Editing a minibinder against a Tsukamurella ocularis protein

The target is an endonuclease domain-containing protein from Tsukamurella ocularis, possibly a single domain of it.

Target sequence: MRAVLAEADGGAESPPETHVRLLLHRAGLTTFATQIVIDGGRYRLDLGAQACKVAVEYDGRDHADPAQQSLDATRRNTLRHEYGWEVIVVTAKILAEGSDELLRQVRSALDGRAAAAA

Starting binder: MTKEERKELFEKLKKAIKRMFEELNESGIVISEKQIEYLAELAIEAYEFGFISDLMPYARYLVKLYLEAQ

The predicted pose of the binder on its target:
Amino acid sequence: MRAVLAEADGGAESPPETHVRLLLHRAGLTTFATQIVIDGGRYRLDLGAQACKVAVEYDGRDHADPAQQSLDATRRNTLRHEYGWEVIVVTAKILAEGSDELLRQVRSALDGRAAAAA
Amino acid sequence: MTKEERKELFEKLKKAIKRMFEELNESGIVISEKQIEYLAELAIEAYEFGFISDLMPYARYLVKLYLEAQ
């Protein structure tokens, strides 16, 4: 059975988003906040470390409508290129593999941001 | 919660996860006792950290995710 997990609307956290936050917290990465608002509410991030501008987003719609996938990609590219965020996208498969791959990507992003800021 | 309450809840969760796995496993996938314990620990930690309020629905999510990823 495919897990069809509804994306939170209006700020409510979904089980996969909770799962991501839990794995980060278990690894001692406790500075991620939910529902980060950007540009007066024009954009929202599910989970992000504001100081480093690193976000982690769950994408459980591998089979989503191509138009929706294109809108999501455009939104993420805007966040990256116009607002300076690094956006890490996590799938159900990556999340189910435990924490190793997720943590590797997140730590790599945090380390790169810390080095650039210094 | 106390150490004793946590231990009791952990055993209850492991039993529930085994039952959920048996109910949802249509493909003959095998799950180890260590993996069951890992899922139970994740659910308890999420509850203890205040990230969730309902243990059993979250445990079911974890079982579904495990099965989907196999």
């Amino acid at each position: 059975m495919r897990a069809v997990l509804a994306e939170a609307d209006g700020g409510a956290e979904s089980p996969p988003e909770t799962h991501v936050r839990l794995l980060l917290h278990r690894a001692g990465l406790t500075t991620f906040a939910t529902q980060i608002v950007i540009d007066g509410g024009r954009y929202r991030l599910d989970l992000g470390a504001q100081a480093c501008k690193v976000a982690v987003e769950y994408d459980g719609r591998d089979h989503a409508d191509p138009a929706q996938q294109s809108l999501d990609a455009t939104r993420r590219n805007t966040l990256r290129h116009e607002y300076g965020w690094e956006v890490i996208v996590v799938t159900a498969k990556i999340l189910a593999e435990g924490s190793d791959e997720l943590l590797r990507q997140v730590r790599s992003a945090l380390d790169g941001r810390a080095a650039a800021a210094a | 919660m106390t150490k004793e309450e946590r231990k009791e809840l952990f055993e209850k969760l492991k039993k529930a996860i085994k039952r959920m796995f048996e109910e949802l496993n249509e493909s003959g996938i095998v799950i180890s006792e260590k993996q069951i314990e890992y899922l139970a620990e994740l659910a308890i930690e999420a509850y203890e950290f205040g990230f969730i309020s309902d243990l059993m629905p979250y445990a079911r999510y974890l079982v579904k995710l495990y099965l989907e990823a196999q």

All structures and outcomes here are computational predictions, not measurements.

Does isoleucine in place of the binder's Ala69, a helix 3 residue that grazes the target's Ala96, help or harm predicted binding? Result: It harms it badly. Isoleucine reaches the target's Lys93 and Ala96, and binder Leu62 meets target His19, but the branched side chain may fit poorly here. The starting design remains the parent for further edits.

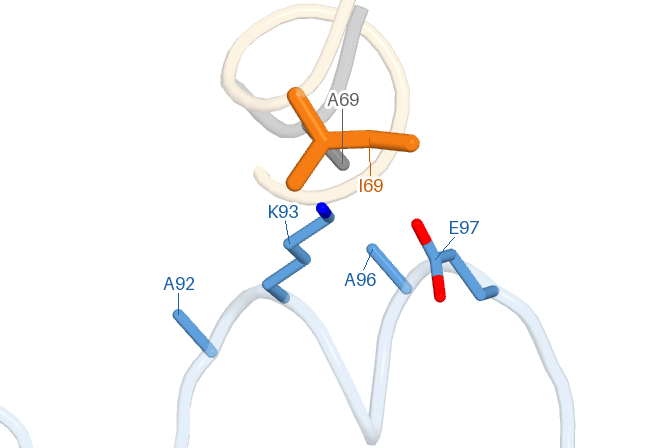
Isoleucine (new, orange) in place of Ala69 (old, gray), near target Ala92, Lys93, Ala96 and Glu97 (blue). Throughout, dashed lines are the polar contacts of just the one model drawn; the text follows the consensus of the predictions, so the two can differ.

In binder helix 2, Tyr38 brushes the target's Leu23, Arg26 and Gly98. Is a candidate with glutamine in its place predicted to bind worse than the parent? Result: Yes, it is worse. Glutamine keeps no lasting contact, suggesting that the ring's light touch matters.

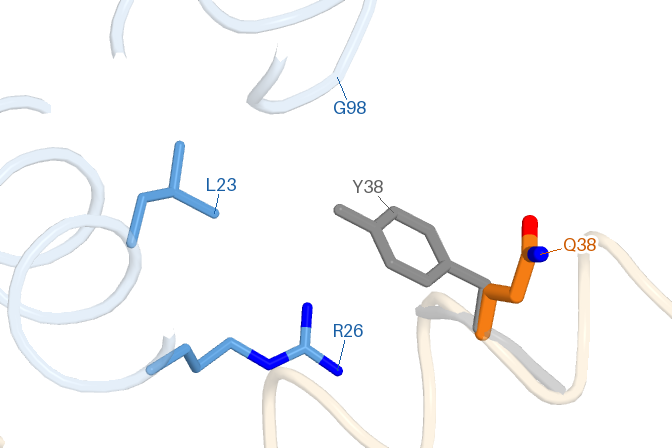
Glutamine in place of Tyr38, near target Leu23, Arg26 and Gly98.

What happens to predicted affinity with isoleucine in place of Met56, a binder helix 3 residue with no stable target contact? Result: It rises, and this candidate becomes the parent. Isoleucine also stays clear of the target, but binder Leu62 now meets target His19. The benefit may be indirect, perhaps through how the helix settles.

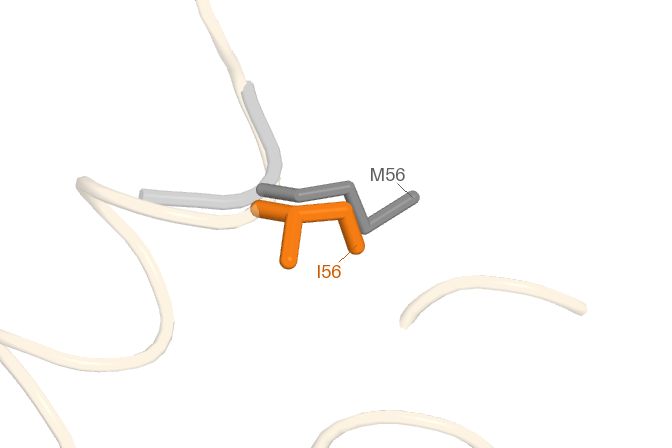
Isoleucine in place of Met56, with no target residue close enough to show.

Binder Tyr58, also in helix 3, rests against the target's Pro15 and Thr18 and hydrogen-bonds to its His19 backbone. Is predicted binding lost with proline in its place? Result: Yes, it declines. All those contacts go, and proline, lacking a backbone NH, may also disturb the helix.

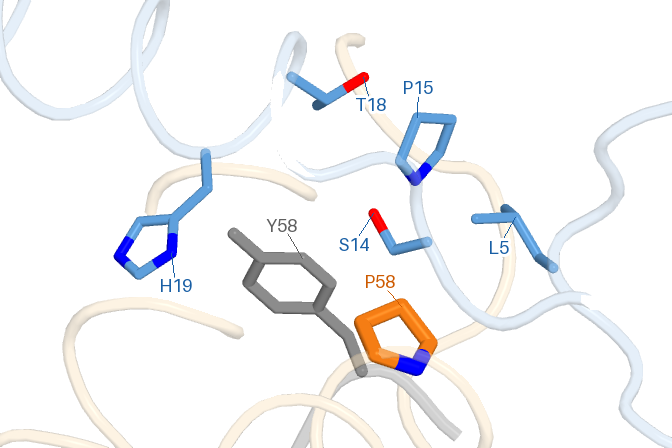
Proline in place of Tyr58, near target Pro15, Thr18 and His19.

Does histidine in place of that same Tyr58 help or harm modelled binding? Result: It harms it. Histidine still touches the target's Pro15 and Thr18 but loses the hydrogen bond, and target Leu22 trades binder Ala46 for Glu45. A smaller, more polar ring probably covers this patch less well.

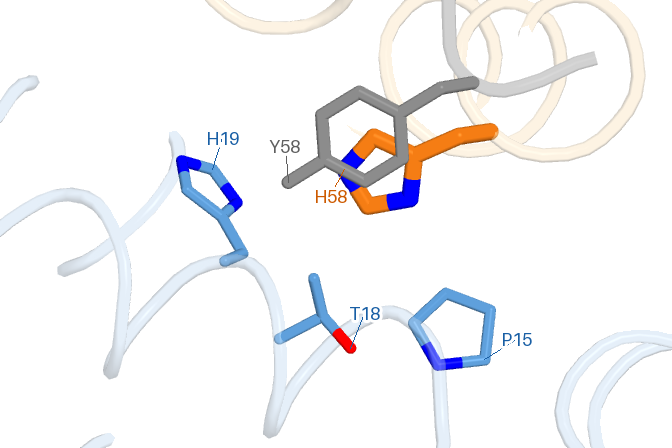
Histidine in place of Tyr58, near target Pro15, Thr18 and His19.

Binder Glu45, in helix 2, lies against the target's Arg26 and forms a salt bridge with it. Is a candidate with leucine in its place expected to bind worse? Result: No, it is about equivalent, and the parent stays. Leucine still touches Arg26, though binder Leu42 no longer does. The charge pairing seems dispensable.

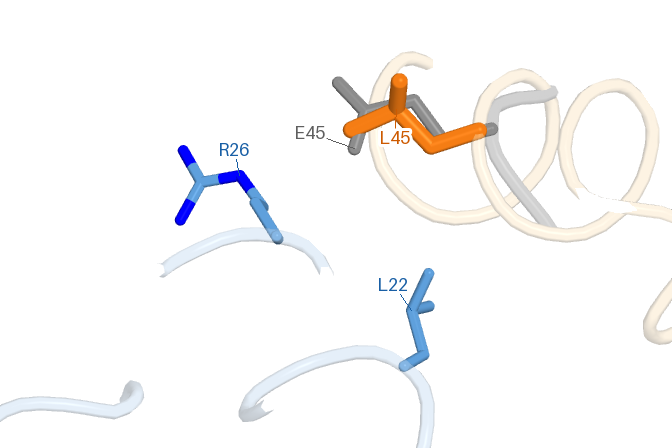
Leucine in place of Glu45, near target Leu22 and Arg26.

What happens to computed affinity with tryptophan in place of binder Leu42, which sits in helix 2 against the target's Leu22 and Arg26? Result: It falls sharply. Tryptophan adds the target's His19 and Leu23, but binder Ala46 leaves target Leu22, and binder Tyr58 and Tyr61 lose their hydrogen bonds to His19. The bulky ring probably pushes its neighbours out of position.

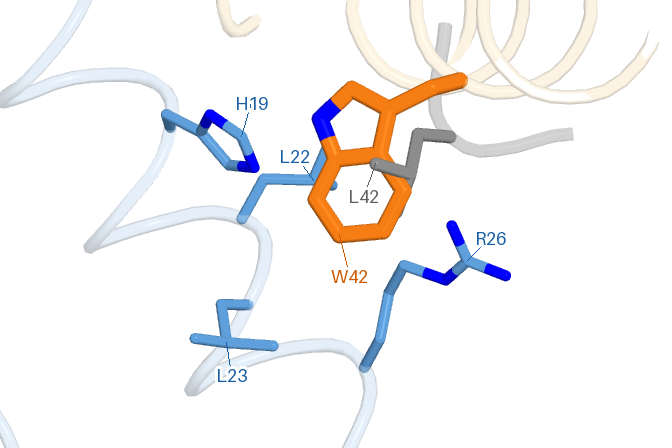
Tryptophan in place of Leu42, near target His19, Leu22, Leu23 and Arg26.

Is predicted binding lost with glutamate in place of Ile52, a binder loop residue that skims the target's Thr18? Result: Yes, much of it. Glutamate makes firmer contact with Thr18, while binder Ala46 leaves target Leu22. A charge may be costly so near the hydrophobic contacts.

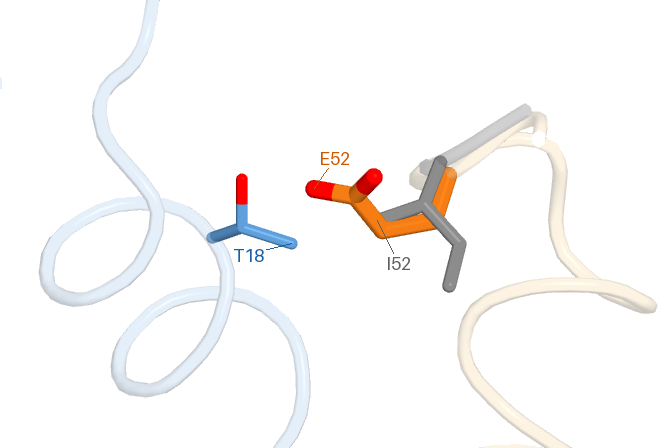
Glutamate in place of Ile52, near target Thr18.

In the current parent, Tyr38 lightly touches the target's Leu23, Arg26, Gly98 and Ser99. Does lysine in its place help or harm predicted binding? Result: It harms it greatly. Lysine finds no lasting partner, and binder Leu62 loses target His19. Repulsion from Arg26 may add to the cost of losing the ring.

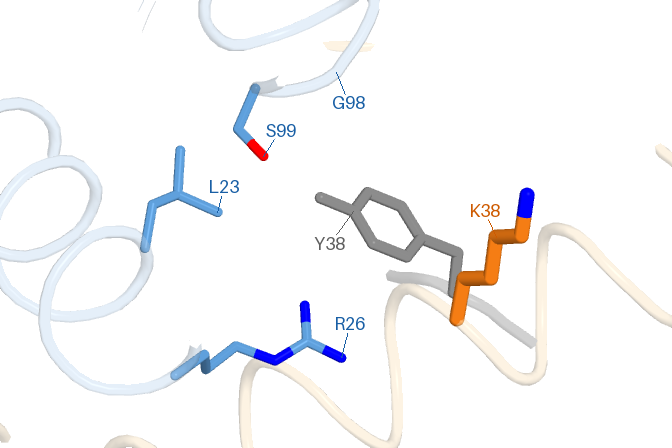
Lysine in place of Tyr38, near target Leu23, Arg26, Gly98 and Ser99.

The parent's Ala69 just reaches the target's Ala92, Lys93 and Ala96. Is a candidate with histidine in its place predicted to bind worse? Result: No, it is better, and becomes the parent. Histidine sits against all three. Its flat, polar ring may suit this helix surface in a way that branched isoleucine does not.

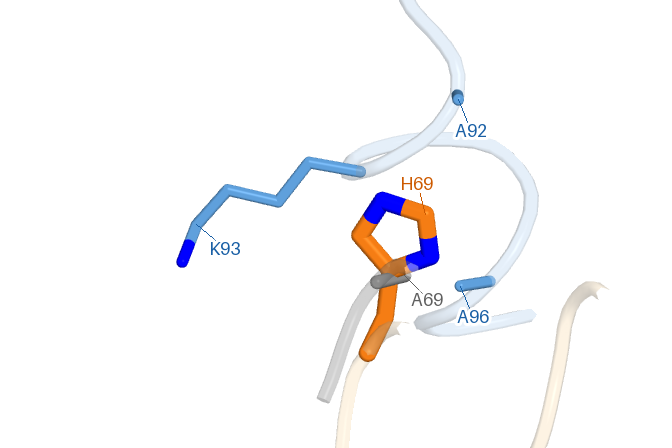
Histidine in place of Ala69, near target Ala92, Lys93 and Ala96.

What happens to modelled affinity with tyrosine in place of binder Glu45, the salt-bridge partner of target Arg26? Result: It holds steady, so the parent stays. Tyrosine touches the target's His25 and Arg26, hydrogen-bonding to the former and to the latter's backbone. Binder Tyr58 gains a hydrogen bond to target Pro15's backbone, and binder Leu42 shifts from Arg26 to His19 and Leu23. However, binder Ala46 and Phe49 leave target Leu22, so gains and losses may cancel.

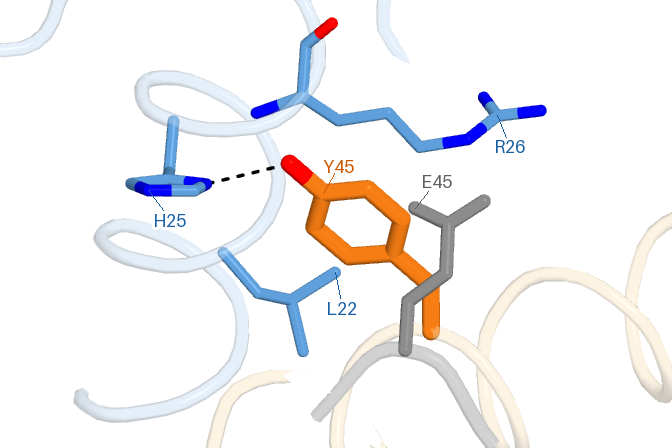
Tyrosine in place of Glu45, near target Leu22, His25 and Arg26.

Is predicted binding lost with asparagine in place of binder Tyr38, which skirts the target's Leu23, Arg26, Gly98 and Ser99? Result: Yes, it declines. Like glutamine, asparagine holds no contact, probably because a small amide cannot cover the same surface.

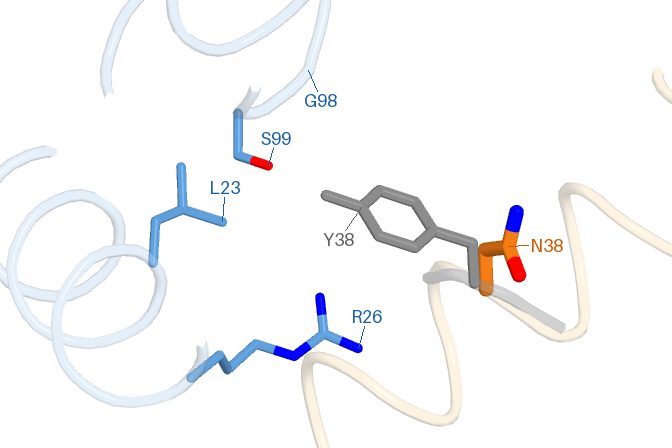
Asparagine in place of Tyr38, near target Leu23, Arg26, Gly98 and Ser99.

Does phenylalanine in place of binder Leu42, which contacts the target's Leu22 and Arg26, help or harm computed binding? Result: It harms it severely. The ring adds the target's His19 and Leu23, but binder Ala46 loses Leu22 and binder Leu62 loses His19. As with tryptophan, crowding is the likely cause.

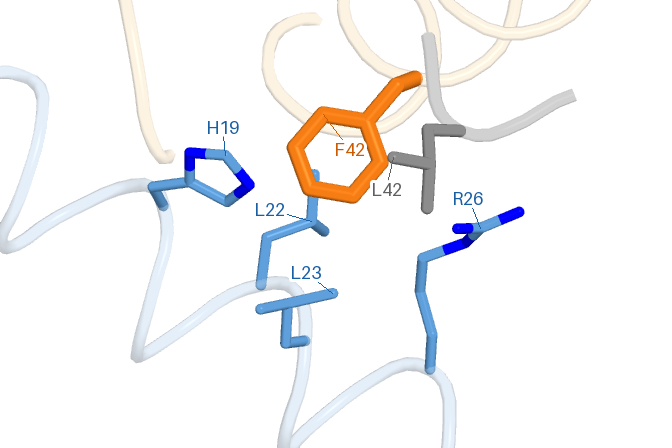
Phenylalanine in place of Leu42, near target His19, Leu22, Leu23 and Arg26.

Phe51, in the binder's loop, lies across the target's Arg21, Leu22 and His25. Is a candidate with glutamate in its place expected to bind worse? Result: Yes, far worse. Glutamate touches the target's Thr18 and forms a salt bridge with Arg21, but gives up Leu22 and His25. The ion pair apparently cannot replace the ring's hydrophobic cover.

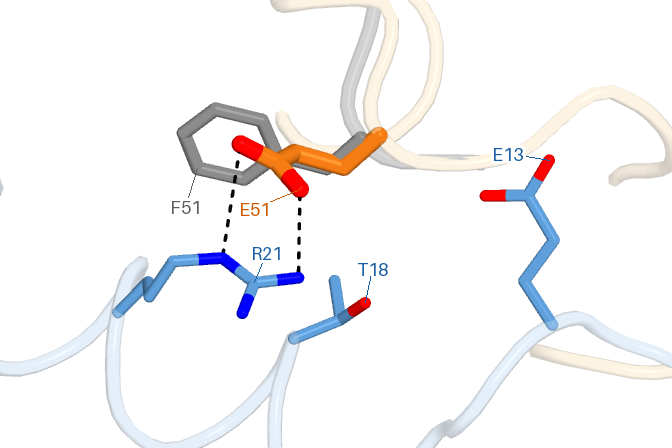
Glutamate in place of Phe51, with the old binder overlaid on the new pose, near target Glu13, Thr18 and Arg21.

What happens to predicted affinity with phenylalanine in place of binder Ala46, which faces target Leu22 from helix 2? Result: It falls steeply. The binder's placement becomes too uncertain for its contacts to be trusted. There is probably no room for a ring here.

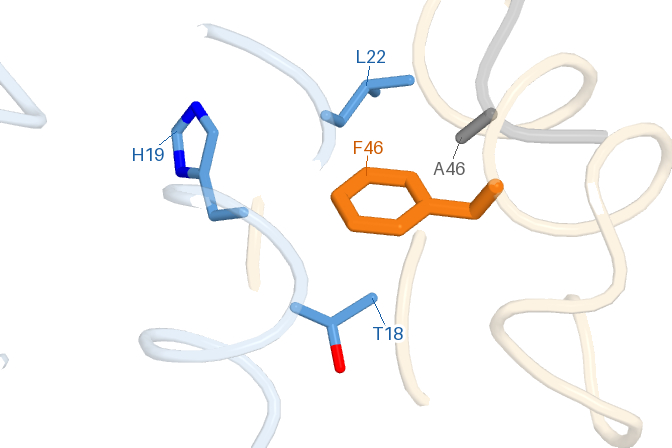
Phenylalanine in place of Ala46, near target Thr18, His19 and Leu22.

Is modelled binding lost with glutamine in place of binder Leu62, which leans on target His19 from helix 3? Result: No, it is preserved, though the parent stays. Glutamine only grazes His19, while binder Tyr58 loses its hydrogen bond and gains contact with target Leu22. Neither interaction with His19 looks essential.

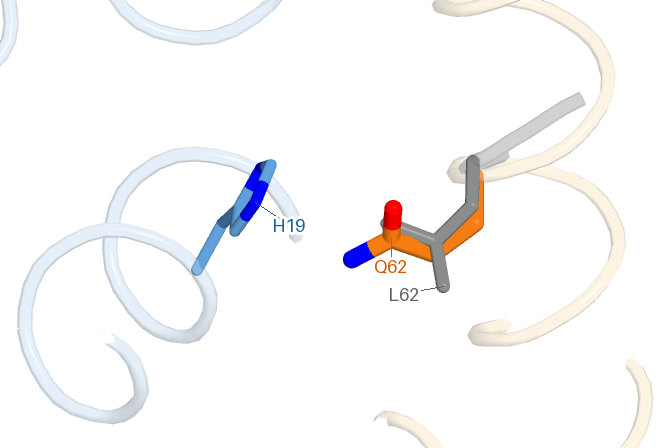
Glutamine in place of Leu62, near target His19.

With His69 now in the parent, does tryptophan in place of Leu42, beside the target's Leu22 and Arg26, help or harm predicted binding? Result: It again harms it badly. This time no reliable arrangement of the complex emerges, consistent with too much bulk at this position.

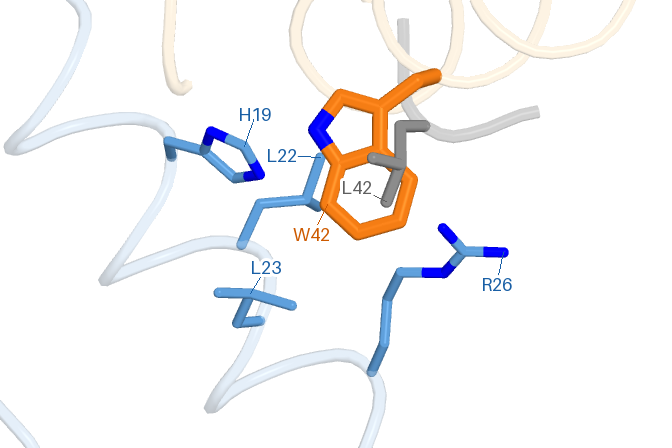
Tryptophan in place of Leu42, near target His19, Leu22, Leu23 and Arg26.

Is a candidate with glutamate in place of binder Tyr38, the ring brushing the target's Leu23, Arg26, Gly98 and Ser99, predicted to bind worse? Result: Yes, it is worse. Glutamate forms no lasting contact, even with Arg26, and binder Leu62 loses target His19. Neither charge nor an amide seems able to replace the ring.

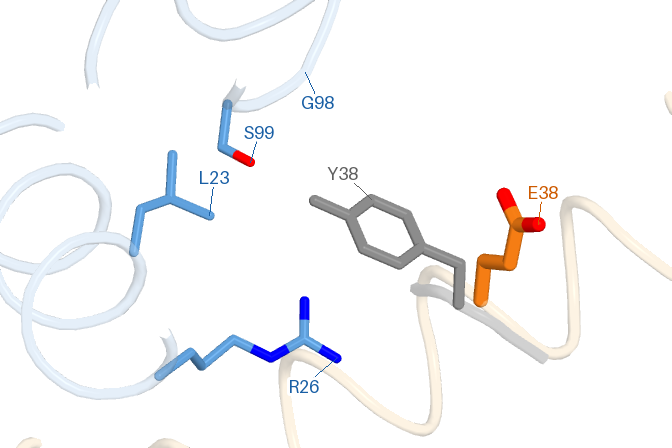
Glutamate in place of Tyr38, near target Leu23, Arg26, Gly98 and Ser99.

What happens to computed affinity with phenylalanine in place of binder Tyr58, which touches the target's Pro15 and Thr18 and hydrogen-bonds to its His19 backbone? Result: It rises, and the edit is kept. Without the hydroxyl the hydrogen bond goes, but the ring now contacts Pro15, Thr18, His19 and Leu22. Considering proline and histidine too, a sizeable hydrophobic ring seems to matter more than that bond.

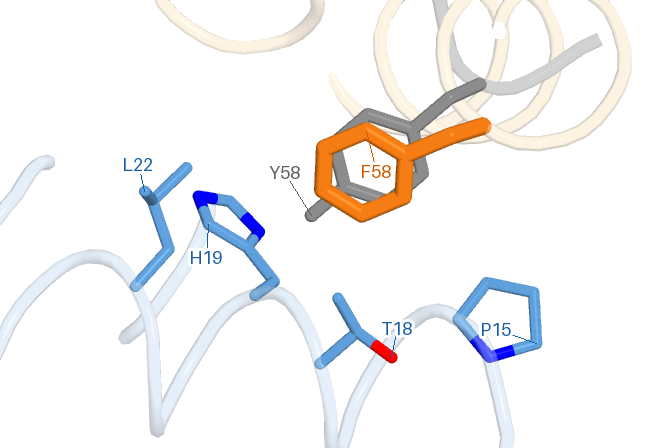
Phenylalanine in place of Tyr58, near target Pro15, Thr18, His19 and Leu22.

That candidate is the best overall, carrying Ile56, Phe58 and His69. It is predicted to bind far better than the starting design, with a confidently modelled interface.

Final binder: MTKEERKELFEKLKKAIKRMFEELNESGIVISEKQIEYLAELAIEAYEFGFISDLIPFARYLVKLYLEHQ

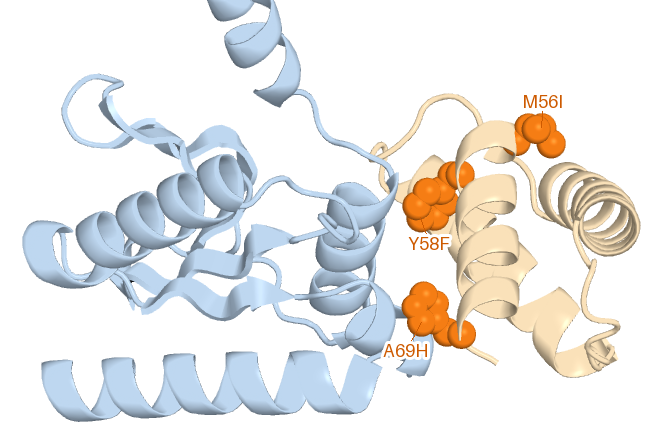
The final complex, with the target pale blue, the binder pale orange and the changed side chains as orange spheres.

The predictions favor a close, largely hydrophobic fit around the target's Leu22, supplied by the binder's Leu42, Ala46, Phe49, Phe51 and Phe58. They favor leucine at 42, a small side chain at 46, and nonpolar rings at 51 and 58. Binder Tyr61 covers target Pro15, Pro16 and His19, and binder Leu65 meets target Ala92, Leu95 and Ala96, though neither they nor Phe49 are varied here. At the margins, the binder is predicted to do best with tyrosine at 38, histidine at 69 and, away from the target, isoleucine at 56, while positions 45 and 62 tolerate the alternatives tried.

The predictions disfavor rings at binder positions 42 and 46, glutamate at 51 or 52, amides or charges at 38, proline or histidine at 58, and isoleucine at 69. Extra contacts or a new salt bridge bring no predicted gain in these candidates when they cost the binder part of its hold on the target's Leu22.